Side-chain substitutions in a minibinder against a HEPN domain-containing protein

The target was a HEPN domain-containing protein from the PVC group, or possibly one domain of it.

Target sequence: MPPLPEDSSGRDSDMRKFAKVEWKRAWLSLESARQLSKSDPNSAASRAYYAVFHGLTAYFALQGKSFTKHTAIRSALHRDLVNTWILSSECGQTFDFLMDLRETGDYGGITQVTEDNANLAIEKANLFLDSIKAASKGLAAMKFTKK

Starting binder sequence: SKIREINKKIARIYLKELEKEGEESEAYKLLKKFKKSPLNISEKDREKFLEHFFEKAKRNPELGKLAEELFKAFPDQPPAAENAIINAIVDLAQ

Computed backbone of the complex, before any changes:
Amino acid sequence: MPPLPEDSSGRDSDMRKFAKVEWKRAWLSLESARQLSKSDPNSAASRAYYAVFHGLTAYFALQGKSFTKHTAIRSALHRDLVNTWILSSECGQTFDFLMDLRETGDYGGITQVTEDNANLAIEKANLFLDSIKAASKGLAAMKFTKK
Amino acid sequence: SKIREINKKIARIYLKELEKEGEESEAYKLLKKFKKSPLNISEKDREKFLEHFFEKAKRNPELGKLAEELFKAFPDQPPAAENAIINAIVDLAQ
């Protein structure tokens, strides 16, 4: 969605800065998940979900869209990205899997995330972020100092 | 959606072209690889597949026109259109 030909440079710059912050958070969340996968698989699953949540937030921010609810961004993923084939159907399945696993880890009562499921979540979240990066010239151009 | 319908037509036309080339063509082998691992498409393989797609679009006016329409829907995000082409082809391949 291109902006109309009007002076929106201030808003576009703010949305680009927000997208950059969110994209960095996505990769930091994924790294946190890797560090937690053995010691606290529930938290690792939560971090893996937040990685893809922040990644999508960054993607949509570059289009001038923002979301506050998890269900709204999930709906936008399926409606705007999966149903259009901008992202593969496996991306949609990955997001739904990670969202469900996070809820198990956060609120599942006696049901716990296993280390194996945490590792799978991390792998799928990484692939999801790579897919978003491949779909976005703006995100692909973003650089961070990484260790 | 309009984008989905454009992509569906693109994929069907391209798949017919690919079938004429046969299973030994590099593009056909890439398609098989993509179907096995749709989330894990390397940048090199993506570029090779798109190169083949655009070569066919140059020689097939219907495909070329549809591709042009798709890219107009993504004026600031060409990679999104490229992904849509690949993912629709992968999803609709048998």
């Amino acid at each position: 969605m291109p902006p109309l030909p009007e002076d929106s440079s201030g808003r576009d710059s703010d949305m680009r800065k927000f997208a950059k912050v969110e994209w960095k958070r996505a990769w930091l969340s994924l790294e946190s998940a890797r560090q937690l996968s053995k010691s606290d698989p529930n938290s690792a699953a939560s971090r893996a979900y937040y990685a893809v949540f922040h990644g999508l937030t960054a993607y949509f921010a570059l289009q001038g869209k923002s979301f506050t609810k998890h269900t709204a961004i999930r709906s936008a993923l399926h409606r705007d990205l999966v149903n259009t084939w901008i992202l593969s159907s496996e991306c949609g399945q990955t997001f739904d899997f990670l969202m469900d696993l996070r809820e198990t880890g956060d609120y599942g009562g006696i049901t716990q995330v296993t280390e194996d499921n945490a590792n799978l979540a991390i792998e799928k979240a990484n692939l999801f972020l790579d897919s978003i990066k491949a779909a976005s010239k703006g995100l692909a151009a973003m650089k961070f100092t990484k260790k | 959606s309009k984008i989905r319908e454009i992509n569906k037509k693109i994929a069907r036309i391209y798949l017919k072209e690919l079938e004429k080339e046969g299973e030994e063509s590099e593009a056909y082998k890439l398609l098989k690889k993509f179907k096995k691992s749709p989330l894990n498409i390397s940048e090199k393989d993506r570029e090779k597949f798109l190169e083949h797609f655009f070569e066919k679009a140059k020689r097939n006016p219907e495909l070329g026109k549809l591709a042009e329409e798709l890219f107009k829907a993504f004026p600031d995000q060409p990679p999104a259109a490229e992904n849509a082409i690949i993912n629709a082809i992968v999803d609709l391949a048998q």

All structures and binding effects described here were predicted by a computational model, and none was measured in a laboratory.

1. The double mutant Q77L/A88Q ranked far lower than the starting design, the initial baseline. Binder loop residue Gln77 had hydrogen-bonded to the backbone of target Lys137, and Ala88, in binder helix 5, had rested against target Trp85. The mutant could not be placed reliably on the target, and neither substitution could be blamed alone.

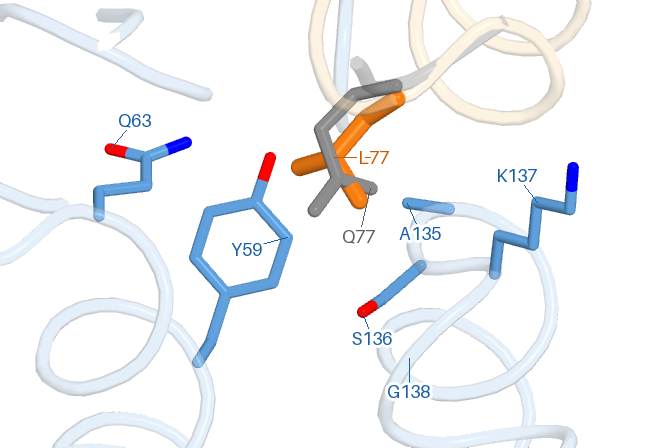
Q77L overlaid on the baseline pose near target Gln63 and Lys137, with the old side chain gray, the new one orange and target residues blue. Only one of the repeated predictions is pictured each time, with dashes for its possible hydrogen bonds; the text counts only contacts that most of the models share.

2. D91V, in helix 5, was predicted to impair binding. Binder Asp91 had both touched target Trp85 and hydrogen-bonded to it, whereas the mutant had no dependable binding geometry. Valine's side chain cannot accept a hydrogen bond from the indole NH, which may explain the loss.

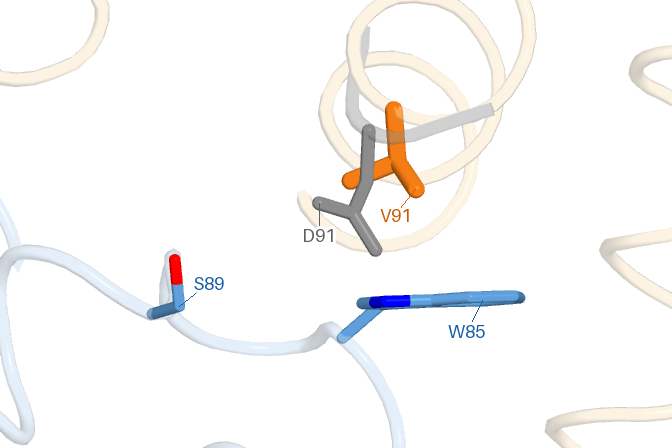
D91V beside target Trp85 and Ser89.

3. A88L was expected to hurt binding severely. The contact between binder Ala88 and target Trp85 gave way to an uncertain placement of the whole binder. Both mutants with a larger residue here fared badly, suggesting that the indole left room for little more than a methyl group.

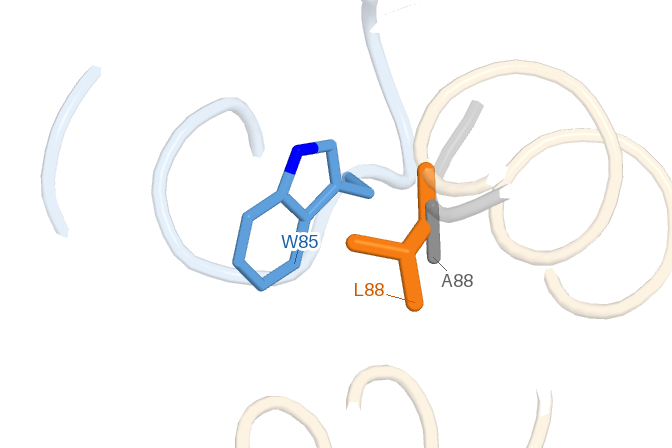
A88L beside target Trp85.

4. R4V, in helix 1, left the ranking essentially unchanged and was not kept. Valine lost the arginine's hydrogen bond to the backbone of target Asn83 but still lay against target Trp85, so that bond appeared dispensable.

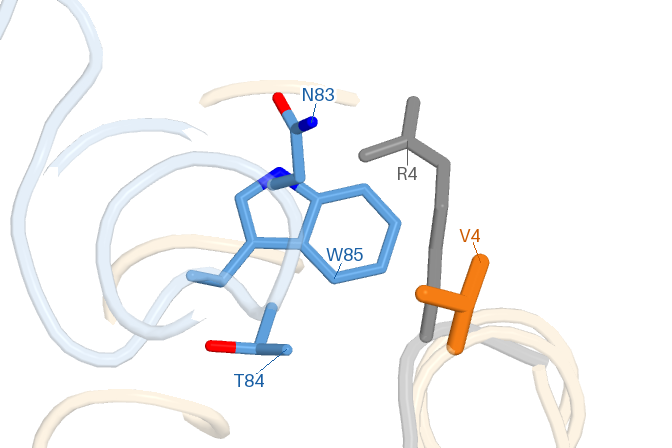
R4V with target Asn83, Thr84 and Trp85.

5. With N83Y in helix 5, the binder ranked lower. Its own Asn83 had hydrogen-bonded to the backbone of target Ile86 and touched Ile86 and Ala135; tyrosine met target Ala134 instead. Binder Ala80 also parted from target Ile86, although binder Arg4 gained contact with target Asn83. The ring probably could not reproduce the short amide's close fit.

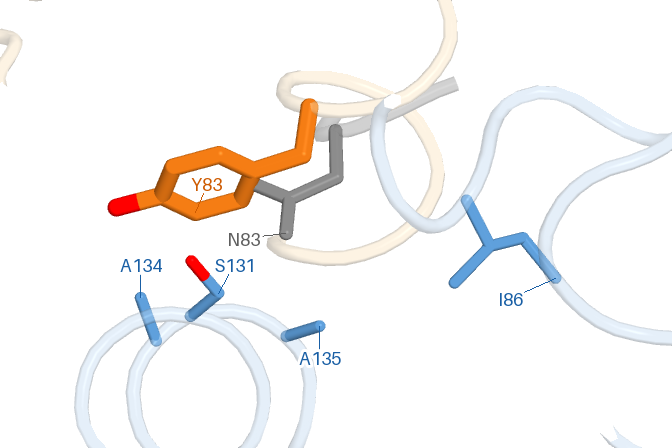
Binder N83Y among target Ile86, Ser131, Ala134 and Ala135.

6. The loop substitution D76E made no appreciable difference to predicted binding and was set aside. Neither acid held a persistent contact with the target, consistent with an extra methylene mattering little.

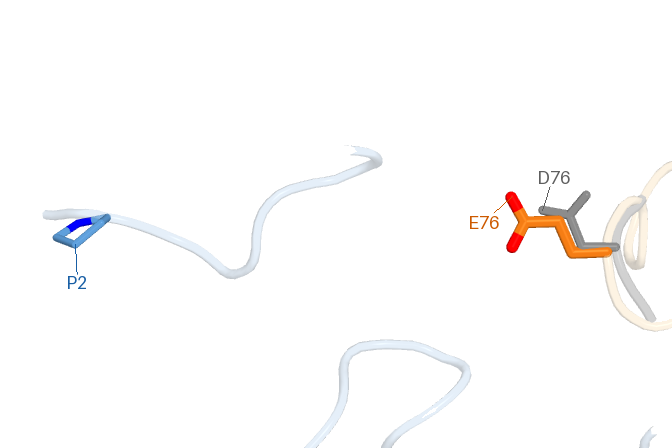
D76E with target Pro2.

7. N7D, in helix 1, was predicted to impair binding greatly. Binder Asn7 had hydrogen-bonded to the backbone of target Thr84 and leaned on Trp85; with aspartate, no well-defined complex emerged. As the two residues are similar in size, the new charge or the lost amide donor was a likelier cause than crowding.

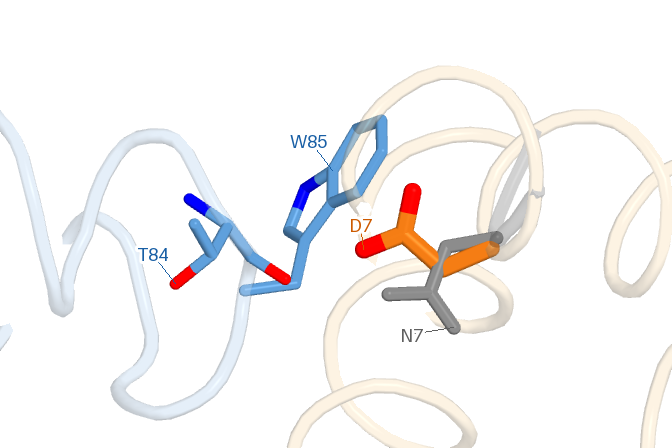
N7D overlaid on the baseline pose beside target Thr84 and Trp85.

8. F74D ranked about level with the baseline and was not adopted. Binder loop residue Phe74 had touched target Ile86, whereas aspartate found no lasting partner, and binder Leu92 lost contact with target Trp85. Both hydrophobic contacts therefore seemed peripheral.

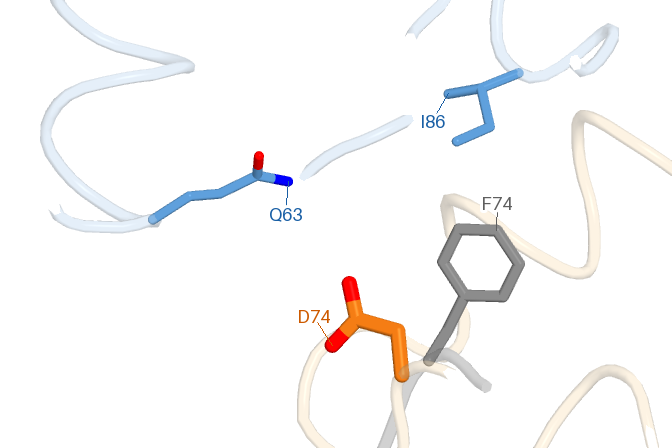
F74D near target Gln63 and Ile86.

9. N7L was predicted to improve binding and became the baseline. Leucine stayed against target Trp85 but gave up the bond to the Thr84 backbone, while binder Gln77 lost its bond to target Lys137. A nonpolar side chain apparently suited the indole better. Since leucine also lacks the amide donor, charge became the more plausible explanation for N7D.

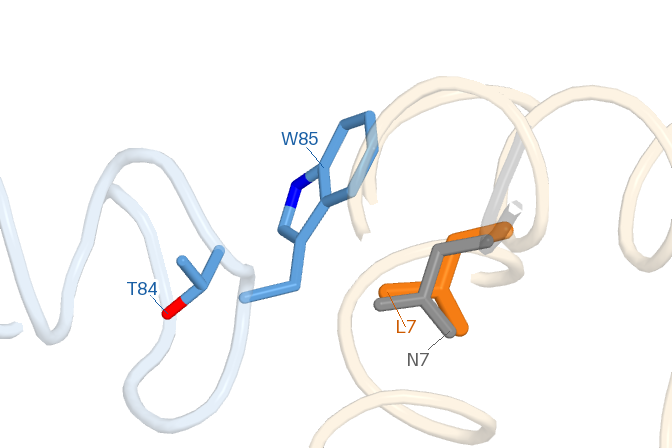
N7L beside target Thr84 and Trp85.

10. Together, L7K and D91N were expected to hurt binding badly. In the baseline, binder Leu7 and Asp91 both touched target Trp85, and Asp91 hydrogen-bonded to target Trp85 and Ser89. The mutant had no trustworthy bound arrangement. A charge at position 7 may again have been costly, but its effect could not be separated from that of neutralizing position 91.

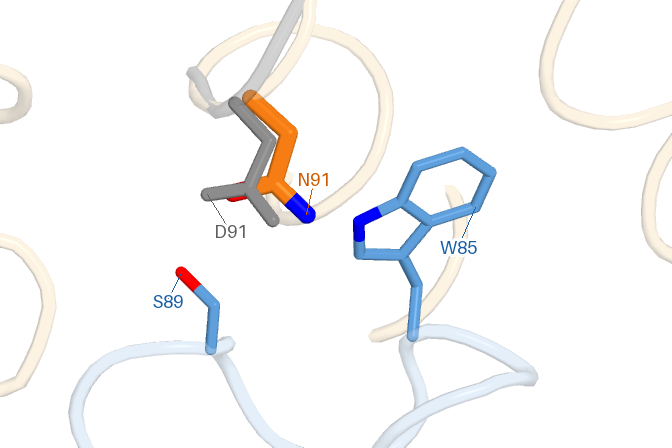
D91N overlaid on the baseline pose near target Trp85 and Ser89.

11. The F71K/D91E mutant ranked higher, and both substitutions were carried forward. Binder position 71, in helix 4, had no sustained target contact before or after. Glu91 preserved the aspartate's interactions with target Trp85 and Ser89 and added a hydrogen bond to the Ser89 backbone, despite lying near the like-charged target Glu90. Its longer reach may have helped, though neither substitution was tested alone.

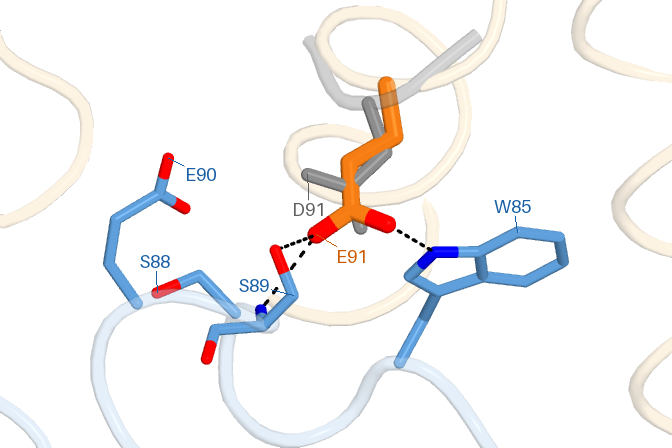
D91E among target Trp85, Ser88, Ser89 and Glu90.

12. N87Y, in helix 5, ranked far below the new baseline. Binder Asn87 had hydrogen-bonded to the backbones of target Trp85 and Ile86. Tyrosine spread across target residues Trp85 to Ser88 but made neither bond, and binder Glu91 lost its bonds to target Ser89. Broader packing, even with a new backbone bond between binder Ala84 and target Trp85, seemed a poor exchange for this polar network.

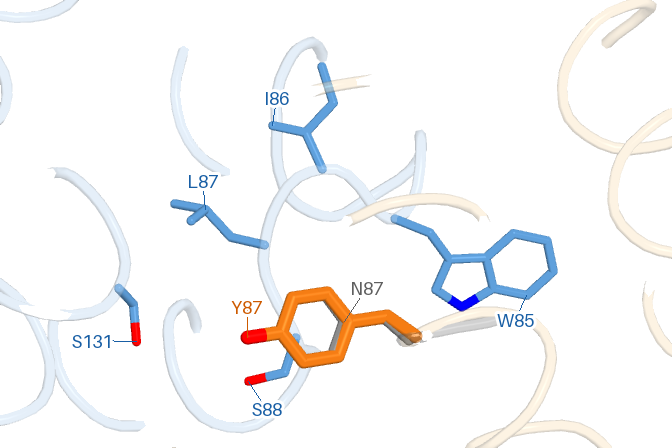
N87Y alongside target Trp85, Ile86, Leu87 and Ser88.

13. P79A, near the start of helix 5, was expected to help binding and was retained. Proline had touched target Ala135 and Lys137, while alanine kept only Ala135. Binder Gln77 gained a hydrogen bond to target Gln63, and binder Leu92 left target Trp85. Removing the rigid ring perhaps allowed the adjoining loop to settle more favorably.

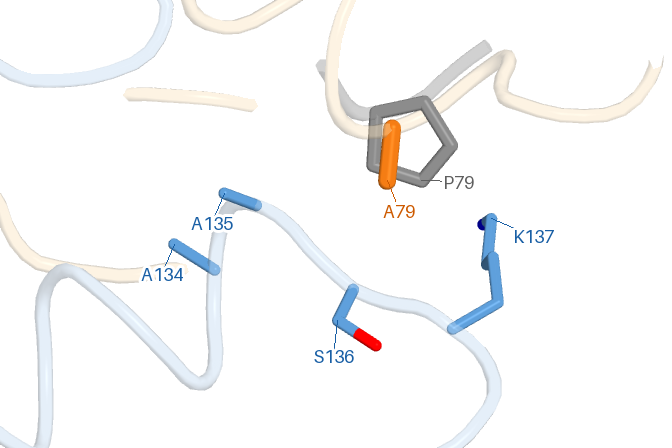
P79A near target Ala134, Ala135, Ser136 and Lys137.

14. I89T, also in helix 5, ranked higher and joined the baseline. Neither isoleucine nor the smaller, more polar threonine engaged the target consistently, so the contacts did not explain the gain.

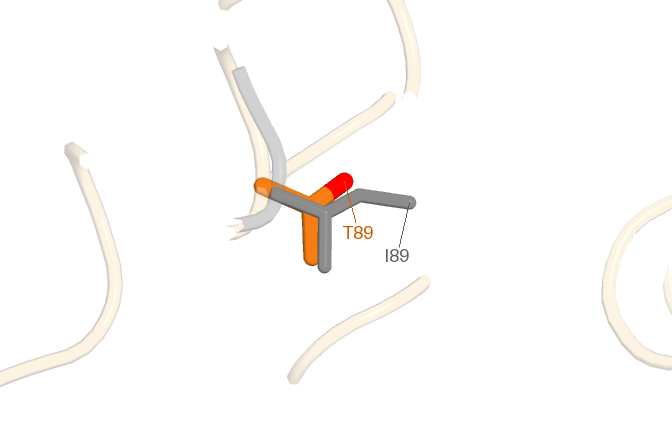
I89T, with no target residue close enough to be drawn.

15. R4D was predicted to impair binding sharply. Binder Arg4 had touched target Asn83 and Trp85 and bonded to the Asn83 backbone. Aspartate instead hydrogen-bonded to Trp85, which lost its bond to binder Glu91 and its contact with binder Lys8. Given the earlier tolerance of valine, the harm probably came from an acid competing for the indole NH rather than from removing arginine.

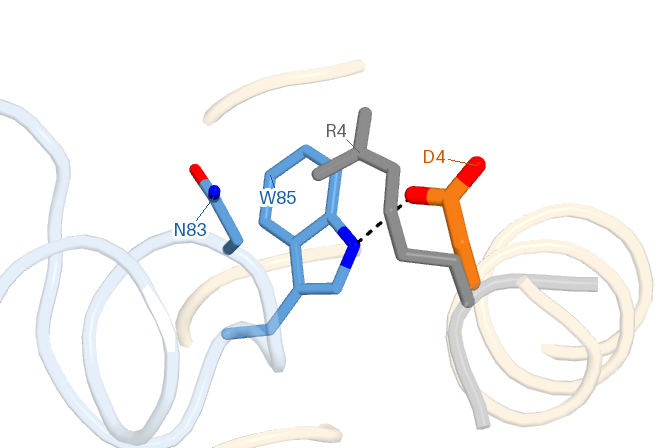
R4D beside target Asn83 and Trp85.

16. Combining the loop substitutions P38Y and Q77D gave a much lower ranking. Tyr38 kept the proline's contact with target Glu90 and added Ser88. Asp77 lost the hydrogen bond to target Gln63 and only grazed that region, while binder Ala79 gained contact with target Ser136. Either the bulkier ring or the shorter, charged side chain could have been responsible.

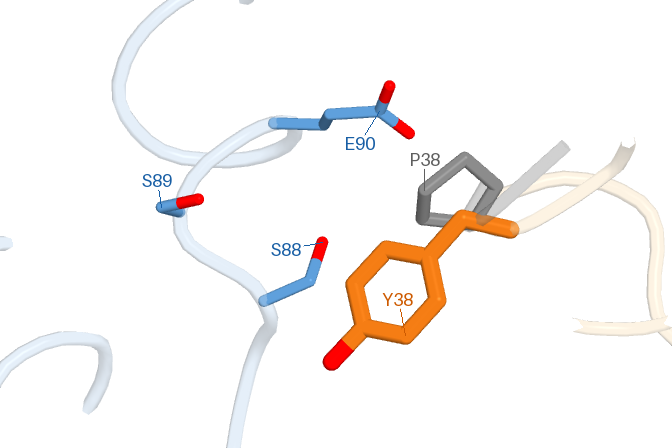
P38Y near target Ser88, Ser89 and Glu90.

17. I3R, in helix 1, was expected neither to help nor to hurt, and the baseline stood. Isoleucine had rested on target Thr84, whereas arginine merely brushed Thr84 and Ile86. The bond between binder Gln77 and target Gln63 also disappeared, suggesting that neither interaction was essential.

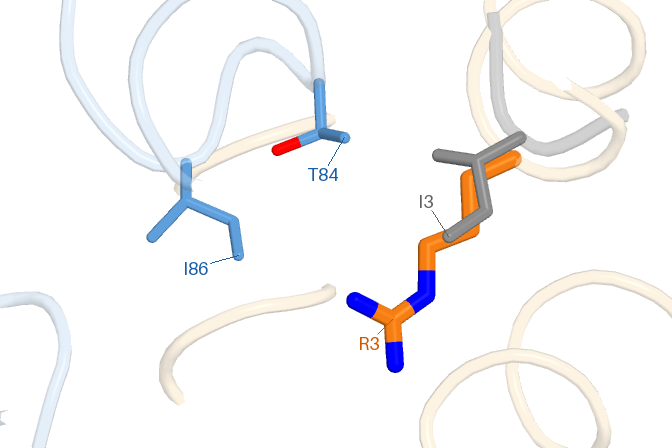
I3R with target Thr84 and Ile86.

18. The loop mutant L39Y ranked far lower. Binder Leu39 had nestled against target Glu90, Cys91 and Leu127, and tyrosine lost the Cys91 contact. Binder Pro38 also left target Glu90, and binder Ala80 lost its backbone bond to target Ala135. The larger ring may have fitted poorly and shifted the binder.

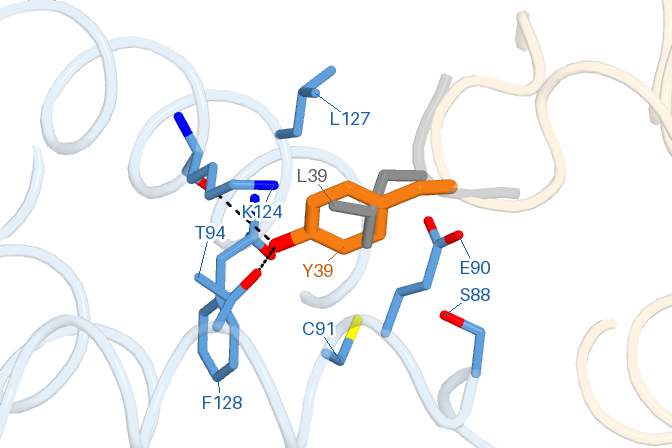
L39Y among target Glu90, Cys91, Thr94 and Leu127.

The best design was mutant 14, carrying N7L, F71K, P79A, I89T and D91E. It ranked far higher than the starting design, and its interface was predicted with confidence.

Final binder sequence: SKIREILKKIARIYLKELEKEGEESEAYKLLKKFKKSPLNISEKDREKFLEHFFEKAKRNPELGKLAEELKKAFPDQPAAAENAIINATVELAQ

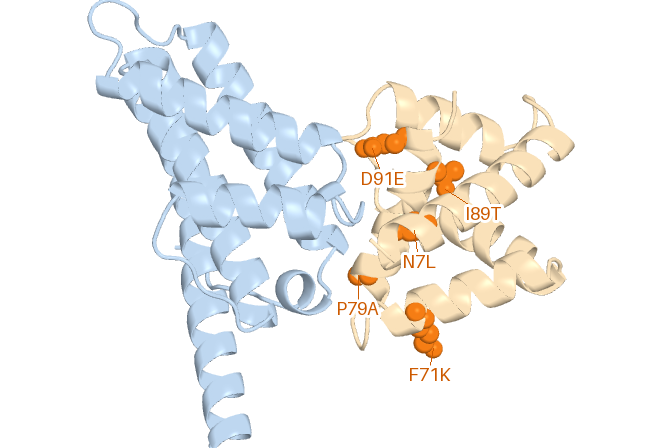
The final complex, with the target pale blue, the binder pale orange and side chains that differ from the start as orange spheres.

The predictions favored a binder that surrounded target Trp85 with helices 1 and 5 and hydrogen-bonded to the neighboring backbone. Around the indole, this meant a nonpolar leucine at binder position 7, a small alanine at 88 and a carboxylate at 91, where glutamate ranked higher in combination with Lys71. Binder Asn83 and Asn87 supplied compact amides for the target loop's backbone. Farther out, the preferred binder residues were an aliphatic Leu39 against target Cys91 and Leu127, and Ala79 against target Ala135. Thr89 was favored without a steady target contact, while binder positions 3, 74 and 76 tolerated the changes tried.

The predictions argued against acids at binder positions 4 and 7, valine at 91, added bulk at 88 and tyrosine at 39, 83 or 87. They favored a close fit around target Trp85 and the hydrogen bonds to its loop over extra contact from larger side chains.